Editing a nanobody against a YceI family protein

The target was a YceI family protein from Saprospiraceae, and the binder a 112-residue nanobody. Its residues are numbered sequentially, not by an antibody scheme.

Target: MMLRNTYIGLFFLVICYSGFGQSESSFIKFKIKNAGLYTNGYFSQYNFDLYYNKANPQQSKFNGTLRASSINTGVTMRDNHLRSKEYFNVLDFPEIIFISSNINVISSNELNVSGTLNIKGISKKVSFNVKVSSDTNKDVLNATLVLNRLDFGIGKSSWTLSDVVSLNLRYTQENK

Starting design: EVQLVESGGGLVQAGGSLRLSCVASGITVSTAQLAWYRQPPGNERDWVATIIEDVVIYADSVKGRFTVSRDNAKNTLYLQMNSLEPEDTATYYCWDGKNAIWGQGTLVTVSS

Co-folded model of the target and the binder:
Amino acid sequence: MMLRNTYIGLFFLVICYSGFGQSESSFIKFKIKNAGLYTNGYFSQYNFDLYYNKANPQQSKFNGTLRASSINTGVTMRDNHLRSKEYFNVLDFPEIIFISSNINVISSNELNVSGTLNIKGISKKVSFNVKVSSDTNKDVLNATLVLNRLDFGIGKSSWTLSDVVSLNLRYTQENK
Amino acid sequence: EVQLVESGGGLVQAGGSLRLSCVASGITVSTAQLAWYRQPPGNERDWVATIIEDVVIYADSVKGRFTVSRDNAKNTLYLQMNSLEPEDTATYYCWDGKNAIWGQGTLVTVSS
């Protein structure tokens, strides 16, 4: 039992690293509550344009884009519905974009990042905290962001689908 | 009515350069949210670069080779493409992110 679980765990780690085609240490994940249950998802295609200035963190730049059609919740029909005109409308608005405008240092391992988020052609100012973990080889930046999907015209108000979406973001930068 | 018209495409040898233009009407380029996309033959449109509030973000595949700029007096967005590779062969489109308007495209062919 334990040996099989150990091998399965190691095998899954290898598959995860090779199966996504993105940096294994970076991701854009989300969750939303629907009828009392959480639906998890991620975006598999994105570009980070990030510069974490370790010596002067206020001079950092956190810009990025992700391809809205790369949304994946594990259910093909749901993913197609999310790409439709009512939700992300990926034919007309293929990219989700974030441009940082202000970075404040909270502590030695935490920043506040403010900027403009554009989804479905609608721009909103957002602010969130970024936690930084560093070792001799890399810096890992983690953030959680909470959004209201209706602010961006993503679907309509619903008795079952929450307005609130939680995002979990990670970026890893190598320390040369 | 918002309209975007691309030009400047053509045939170029690998390692060469081209500058694409996107002339806008119905919007003001200096304050607009604009992007360049490309569609390689037989493939989906790929994102190339976006300009918002004078910040430009590039796809990794073009970073360091392509440059976006604007001429506000001519209401025109530019894409300067250097060190072109055969993989850059595509129809290039200008896109208005606020109104979801696409141009008609201009074909770039890079030969080896």

The starting nanobody lay across the target's strands and a neighboring loop. Its CDR2 residues Thr50, Ile52, Val55 and Ile57 covered a patch around the target's Ile97 and Ile99, while Trp95 and Ala100 in CDR3 met the loop at Asp92, Phe93 and Pro94. In CDR1, Gln33 hydrogen-bonded to the target's Asn118. The framework added the aromatic rings of Tyr37, Trp47 and Trp102, along with salt bridges from Glu44 and Asp46 to the target's Arg67, and from Lys63 to its Asp49.

Each candidate was an edited copy of the current lead, at first the starting design. All structures and binding outcomes here were computed, and none was measured.

1. The first candidate combined Gly97→Asp and Ala100→Leu in CDR3. Gly97 had grazed the target's Phe93 and Gly121, and Ala100 had rested against its Asp92 and Phe93. The way I read the prediction, the pair was a loss for binding. The candidate could not be placed reliably on the target. Added charge or bulk may have suited this loop poorly, but neither edit could be blamed alone.

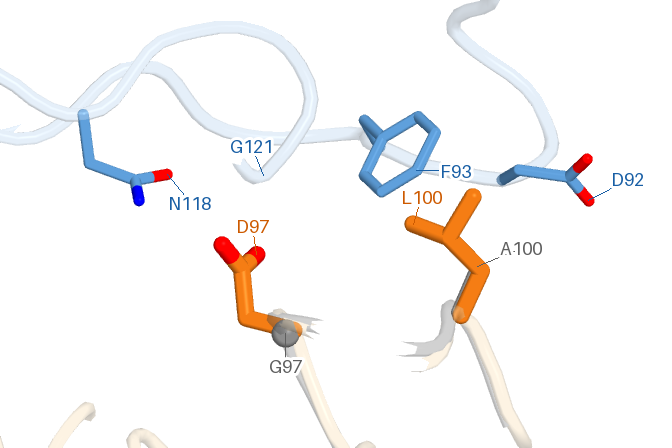
Gly97→Asp and Ala100→Leu laid onto the earlier pose, with old side chains in gray, new ones in orange and the target's Asp92, Phe93, Asn118 and Gly121 in blue. Each close-up shows one of several predicted models, with close polar atoms joined by dashes; the text follows the consensus of the predictions, so the two can differ.

2. Ile57→Phe changed a CDR2 residue that had touched the target's Asn63 and Ile99. Set against the current lead, the variant's predicted binding was superior, and it became the lead. The ring kept those contacts and reached the target's Asp49, Gly64 and Thr65, probably benefiting from the open surface beside a glycine. Elsewhere, the binder's Tyr37 gained a hydrogen bond to the target's Glu95, while Gln33 lost its bond to Asn118.

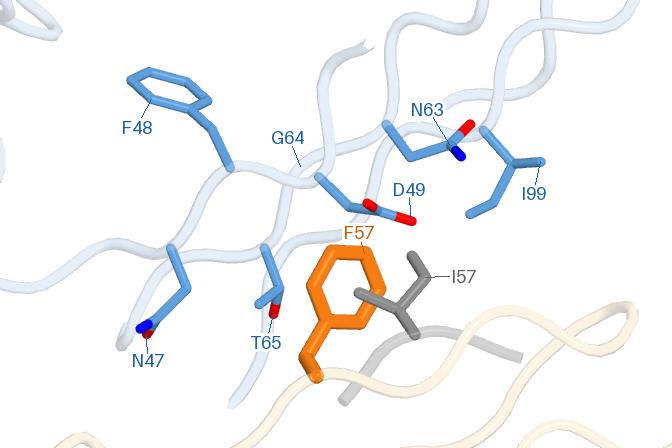
Ile57→Phe among the target's Asp49, Asn63, Gly64, Thr65 and Ile99.

3. Ala100→Ser added a hydroxyl to the small CDR3 side chain lying against the target's Asp92 and Phe93. Predicted affinity turned out lower. No dependable binding pose emerged, leaving no contacts to explain why so small a change mattered.

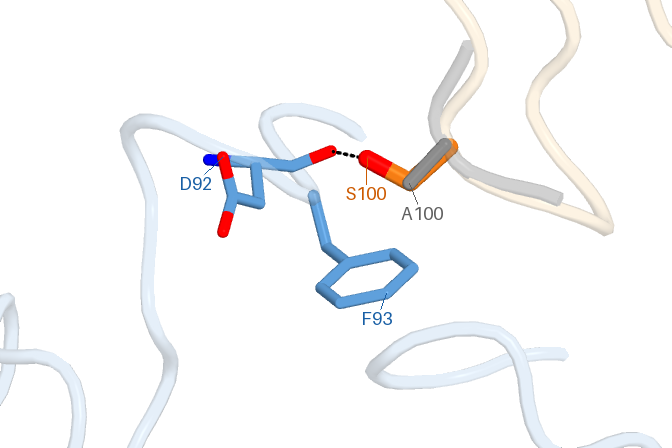
Ala100→Ser beside the target's Asp92 and Phe93.

4. Thr50→Leu and Tyr58→Asp came together in CDR2. In the current lead, Thr50 had hydrogen-bonded to the target's Glu95, and Tyr58 had only brushed its Asn47. As a result of the edits, computed affinity increased, and both were carried forward. Leu50 lightly touched the target's Thr65, and Asp58 had no consistent partner. The gain may have been indirect, since the binder's Gln33 regained its bond to Asn118, and its Arg45 backbone and Asp46 again engaged the target's Arg67.

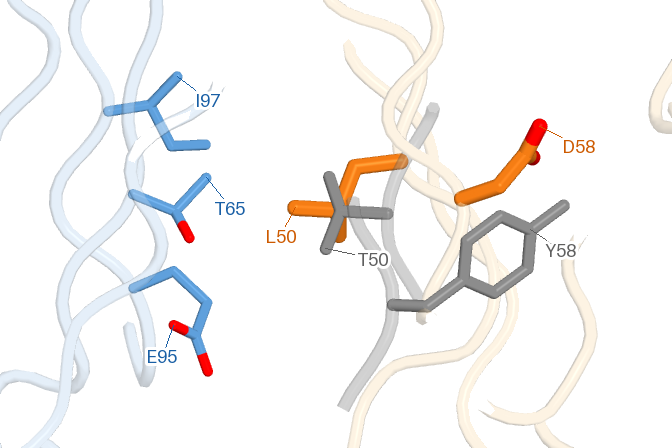
Thr50→Leu and Tyr58→Asp, with the target's Thr65, Glu95 and Ile97.

5. This candidate carried Ile52→Trp, Glu53→Asn and Ala100→Lys. Ile52 had covered the target's Ile97 and Ile99, Glu53 had hydrogen-bonded to its Thr116, and Ala100 had sat by its Asp92 and Phe93. To my eye, the set was a large loss for predicted binding. The nanobody found no convincing position. Crowding by tryptophan or lysine was plausible, as was the loss of the glutamate's bond.

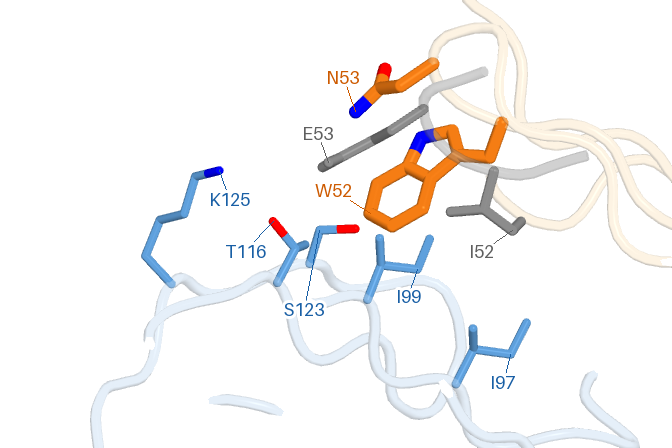
Ile52→Trp and Glu53→Asn laid onto the earlier pose, near the target's Ile97, Ile99, Thr116 and Lys125.

6. Val55→Leu lengthened a CDR2 side chain that had leaned on the target's Ile99. Compared with the current lead, modelled binding was far inferior, and the pose became uncertain. Both residues are hydrophobic, so shape was the likelier cause: valine is shorter and branches closer to the backbone.

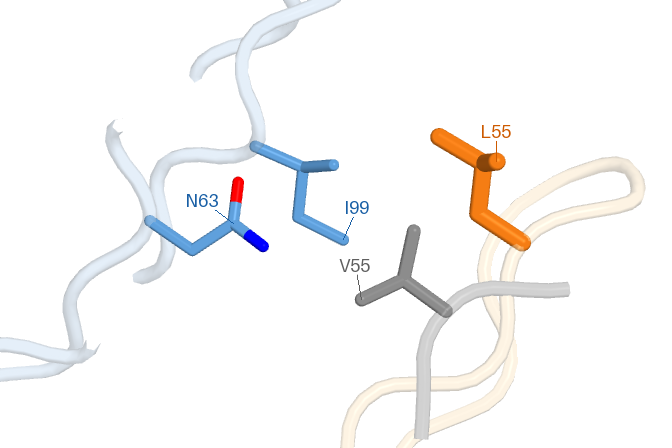
Val55→Leu near the target's Asn63 and Ile99.

7. Gly97→Leu put a side chain where CDR3 had just skimmed the target's Phe93 and Gly121. Affinity following this edit was predicted to be higher, making this the current lead. Leu97 settled against the target's Asn118, which lost its hydrogen bond to the binder's Gln33. The extra buried surface apparently outweighed that bond.

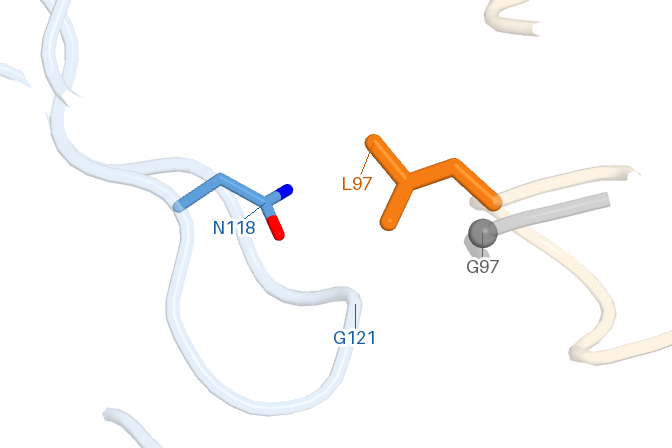
Gly97→Leu with the target's Asn118 and Gly121.

8. Leu50→Thr restored the starting residue where leucine now lay against the target's Thr65. With this reversal, expected affinity decreased sharply, and no trustworthy pose was found. The single edit showed that Leu50 mattered to the prediction in this lead, perhaps because it filled space that the smaller, polar threonine could not.

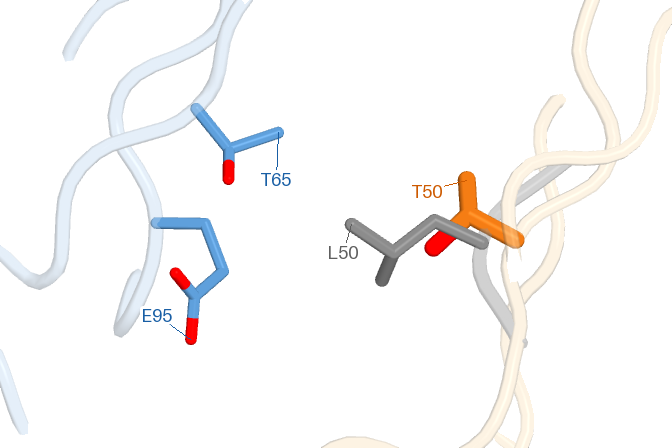
Leu50→Thr laid onto the earlier pose, by the target's Thr65 and Glu95.

9. Next came Ile52→His, Phe57→Thr and Trp95→Tyr. Ile52 had touched the target's Ile97, and Phe57 had spread from its Asp49 across Asn63, Gly64 and Thr65 to Ile97 and Ile99. Trp95 had lain over the target's Phe93 and Pro94 while hydrogen-bonding to the Asp92 backbone. As I see it, the predicted result was a heavy loss for binding. The complex was left unresolved, possibly because so much nonpolar surface was given up at once.

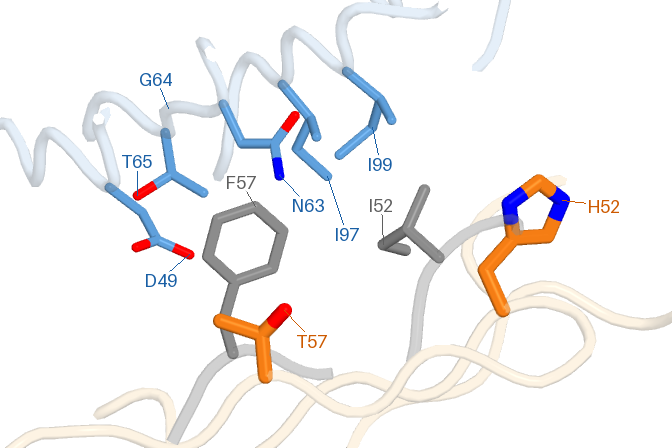
Phe57→Thr and Ile52→His laid onto the earlier pose, over the target's Asn63, Thr65, Ile97 and Ile99.

10. Ala100→Ser was tried again at the contact with the target's Asp92 and Phe93, now in a lead carrying Leu50, Phe57, Asp58 and Leu97. Its computed binding was found to be far inferior to that lead's. Ser100 kept alanine's contacts and hydrogen-bonded to the Asp92 backbone, but the binder's Leu97 came away from Asn118. The two CDR3 residues may have favored different placements of the loop.

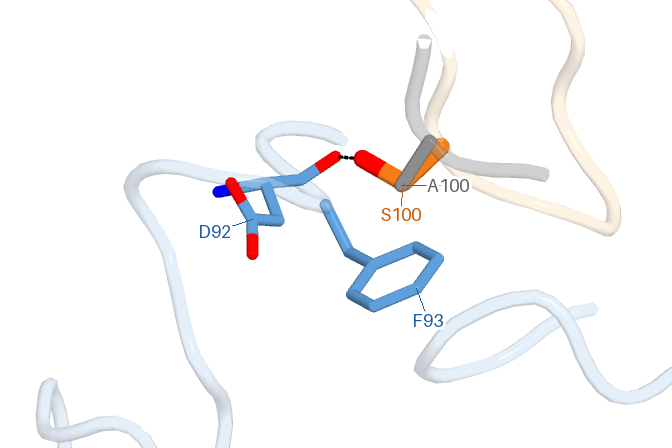
Ala100→Ser against the target's Asp92 and Phe93.

11. Asp58→Tyr was paired with Ala100→Ser. Asp58 had made no lasting contact with the target, while Ala100 had still met its Asp92 and Phe93. Predicted affinity came out much lower, with no credible pose. Ser100 alone had at least kept a pose, which hinted that Asp58 helped indirectly, though the contacts did not say how.

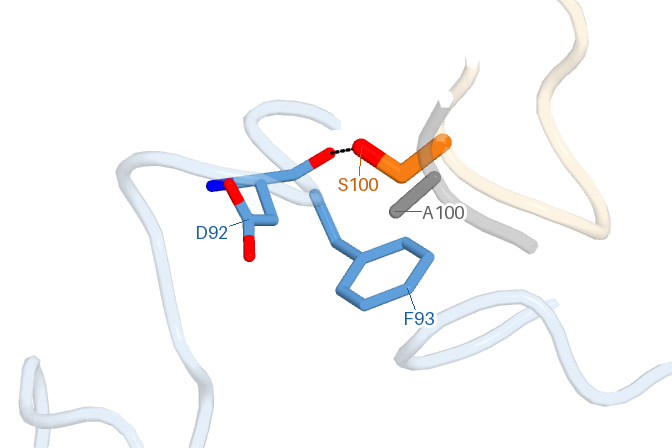
Ala100→Ser, one edit of the pair, next to the target's Asp92 and Phe93.

12. Trp95→Thr and Leu97→Thr shrank two CDR3 residues. Trp95 had engaged the target's loop from Asp92 to Pro94, and Leu97 had rested on its Asn118. As a result, modelled affinity fell steeply, and the binding position was unclear. Threonine could hardly replace an indole ring's coverage of phenylalanine and proline, although the loss of Leu97 may also have counted.

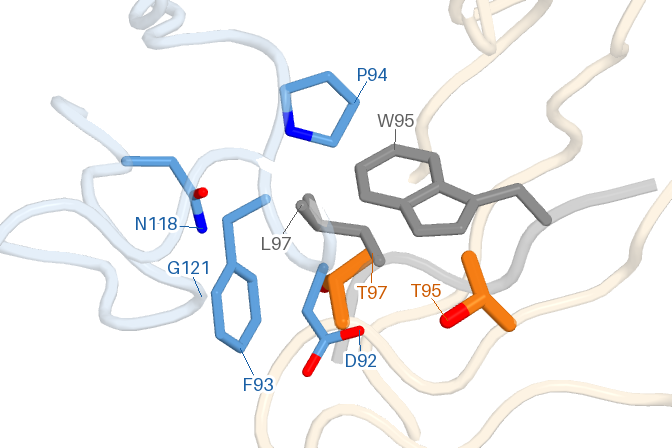
Trp95→Thr and Leu97→Thr near the target's Asp92, Phe93, Pro94 and Asn118.

13. Phe57→Ile and Leu97→Gly restored two starting residues, alongside Ala100→Ser. Phe57 had spanned the target's strands around Gly64, Leu97 had touched its Asn118, and Ala100 its Asp92 and Phe93. The way I read the prediction, this was a gain for binding, and the candidate became the current lead. Ser100 hydrogen-bonded to the Asp92 backbone, Ile57 touched the target's Asn63 and Thr65, and Gly97 again grazed Phe93 and Gly121. Gln33 recovered its bond to Asn118 and Leu50 reached the target's Ile97, although the binder's Glu44 and Arg45 let go of Arg67, and Tyr37 lost its bond to Glu95. Only the two reversals separated this design from candidate 10, so smaller residues at one or both sites may have let serine bond without straining the fit.

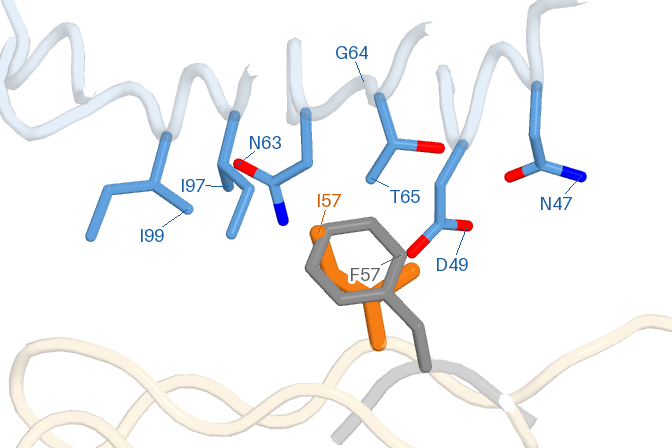
Phe57→Ile, one of the three edits, with the target's Asn63, Gly64, Thr65 and Ile99.

14. This candidate combined Leu50→Asn, Gly97→Glu and Ser100→Thr. Leu50 had contacted the target's Thr65, Glu95 and Ile97, Gly97 had sat near its Phe93 and Gly121, and Ser100 had bonded to its Asp92 backbone. Against the current lead, predicted binding was far inferior. The nanobody moved to a different pose, where Asn50 hydrogen-bonded to the target's Asn40, Glu97 bonded to its Thr39 and formed a salt bridge with its Arg78, and Thr100 had no regular partner. These polar contacts apparently could not make up for the original fit.

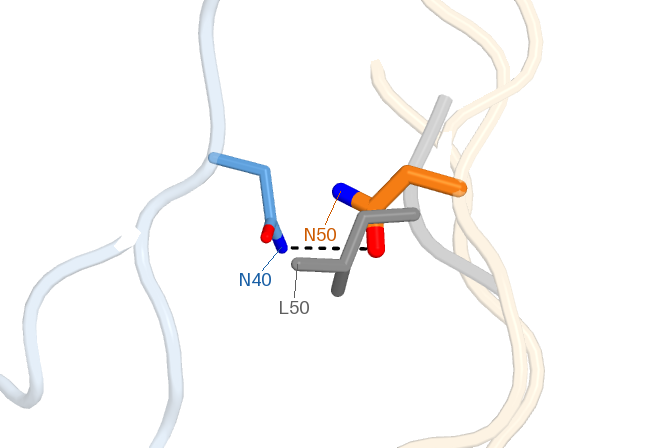
Leu50→Asn by the target's Asn40, with the old binder laid onto the new pose.

15. Gln33→Tyr, Ile52→Met and Ser100→Asn were made together. Gln33 had hydrogen-bonded to the target's Asn118, Ile52 had touched its Ile99 and Asn118, and Ser100 had bonded to its Asp92 backbone. Computed affinity turned out far lower, and no pose could be assigned with confidence. Larger or longer side chains may have upset both hydrogen bonds and the packing, but their effects could not be separated.

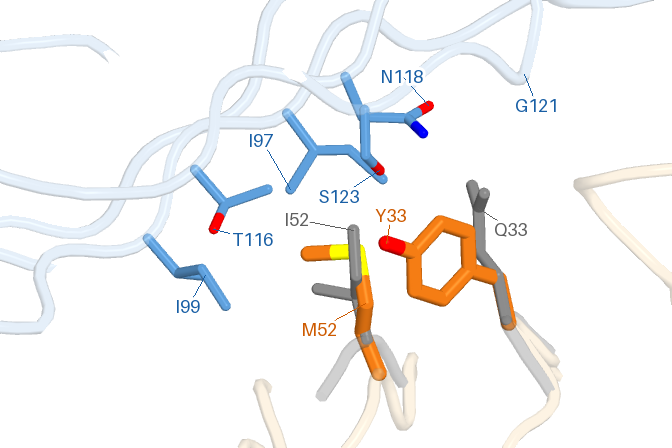
Ile52→Met and Gln33→Tyr laid onto the earlier pose, near the target's Ile97, Ile99 and Asn118.

16. Val55→Leu was tested in the newer lead, where valine still touched the target's Ile99. As a result of the edit, predicted affinity dropped sharply, again without a reliable pose. Seeing this in two backgrounds strengthened the inference that the position needed valine's compact shape.

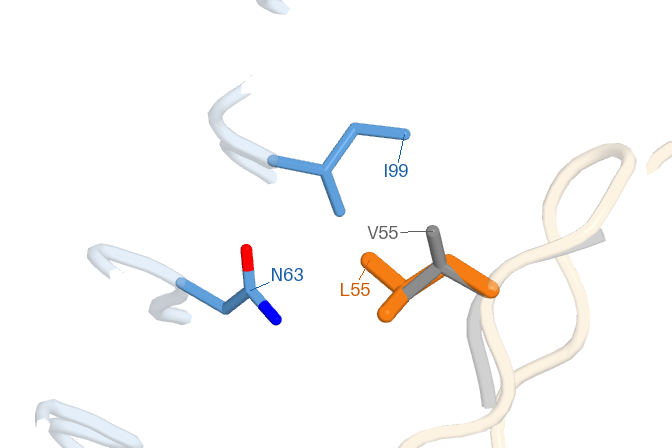
Val55→Leu laid onto the earlier pose, beside the target's Asn63 and Ile99.

The best design overall was candidate 13, which differed from the start by Thr50→Leu, Tyr58→Asp and Ala100→Ser. It was predicted to bind far better than the starting design, with a confidently modelled interface.

Final design: EVQLVESGGGLVQAGGSLRLSCVASGITVSTAQLAWYRQPPGNERDWVALIIEDVVIDADSVKGRFTVSRDNAKNTLYLQMNSLEPEDTATYYCWDGKNSIWGQGTLVTVSS

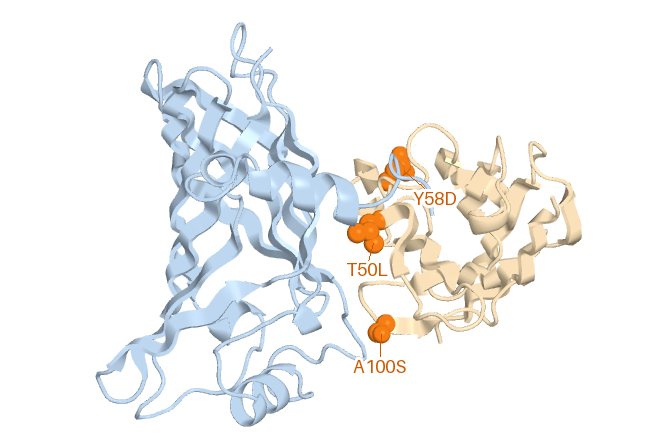
The final complex, with the target in pale blue, the binder in pale orange and the side chains that differ from the start as orange spheres.

On this target, the predictions favored aliphatic cover for the strands around Thr65, Ile97 and Ile99, supplied by the binder's Leu50, Ile52, Val55 and Ile57. Leu50 and Val55 had the clearest support from single edits. The target's Phe93 and Pro94 were covered by the binder's Trp95, helped by Tyr37 at Pro94, while Trp47 lay over the target's Asn47, Thr65 and Glu95. Polar links completed the interface, from the binder's Gln33 to Asn118, Glu53 to Thr116 and Lys125, Asp46 to Arg67, and Lys63 to Asp49, though none was tested by a single edit. Asp58 stayed without a direct partner.

The predictions also favored a small residue at binder position 100, beside the target's Asp92. Serine came out ahead only in the company of Ile57 and Gly97, whereas Phe57 and Leu97 had each helped with Ala100 in place. They argued against leucine at binder position 55, small polar residues at 50, and pairing Ser100 with Phe57 and Leu97. Replacing Ile52 or Trp95, putting an acid at 97, or going larger than serine at 100 also fared poorly, though those edits were only tested in combination.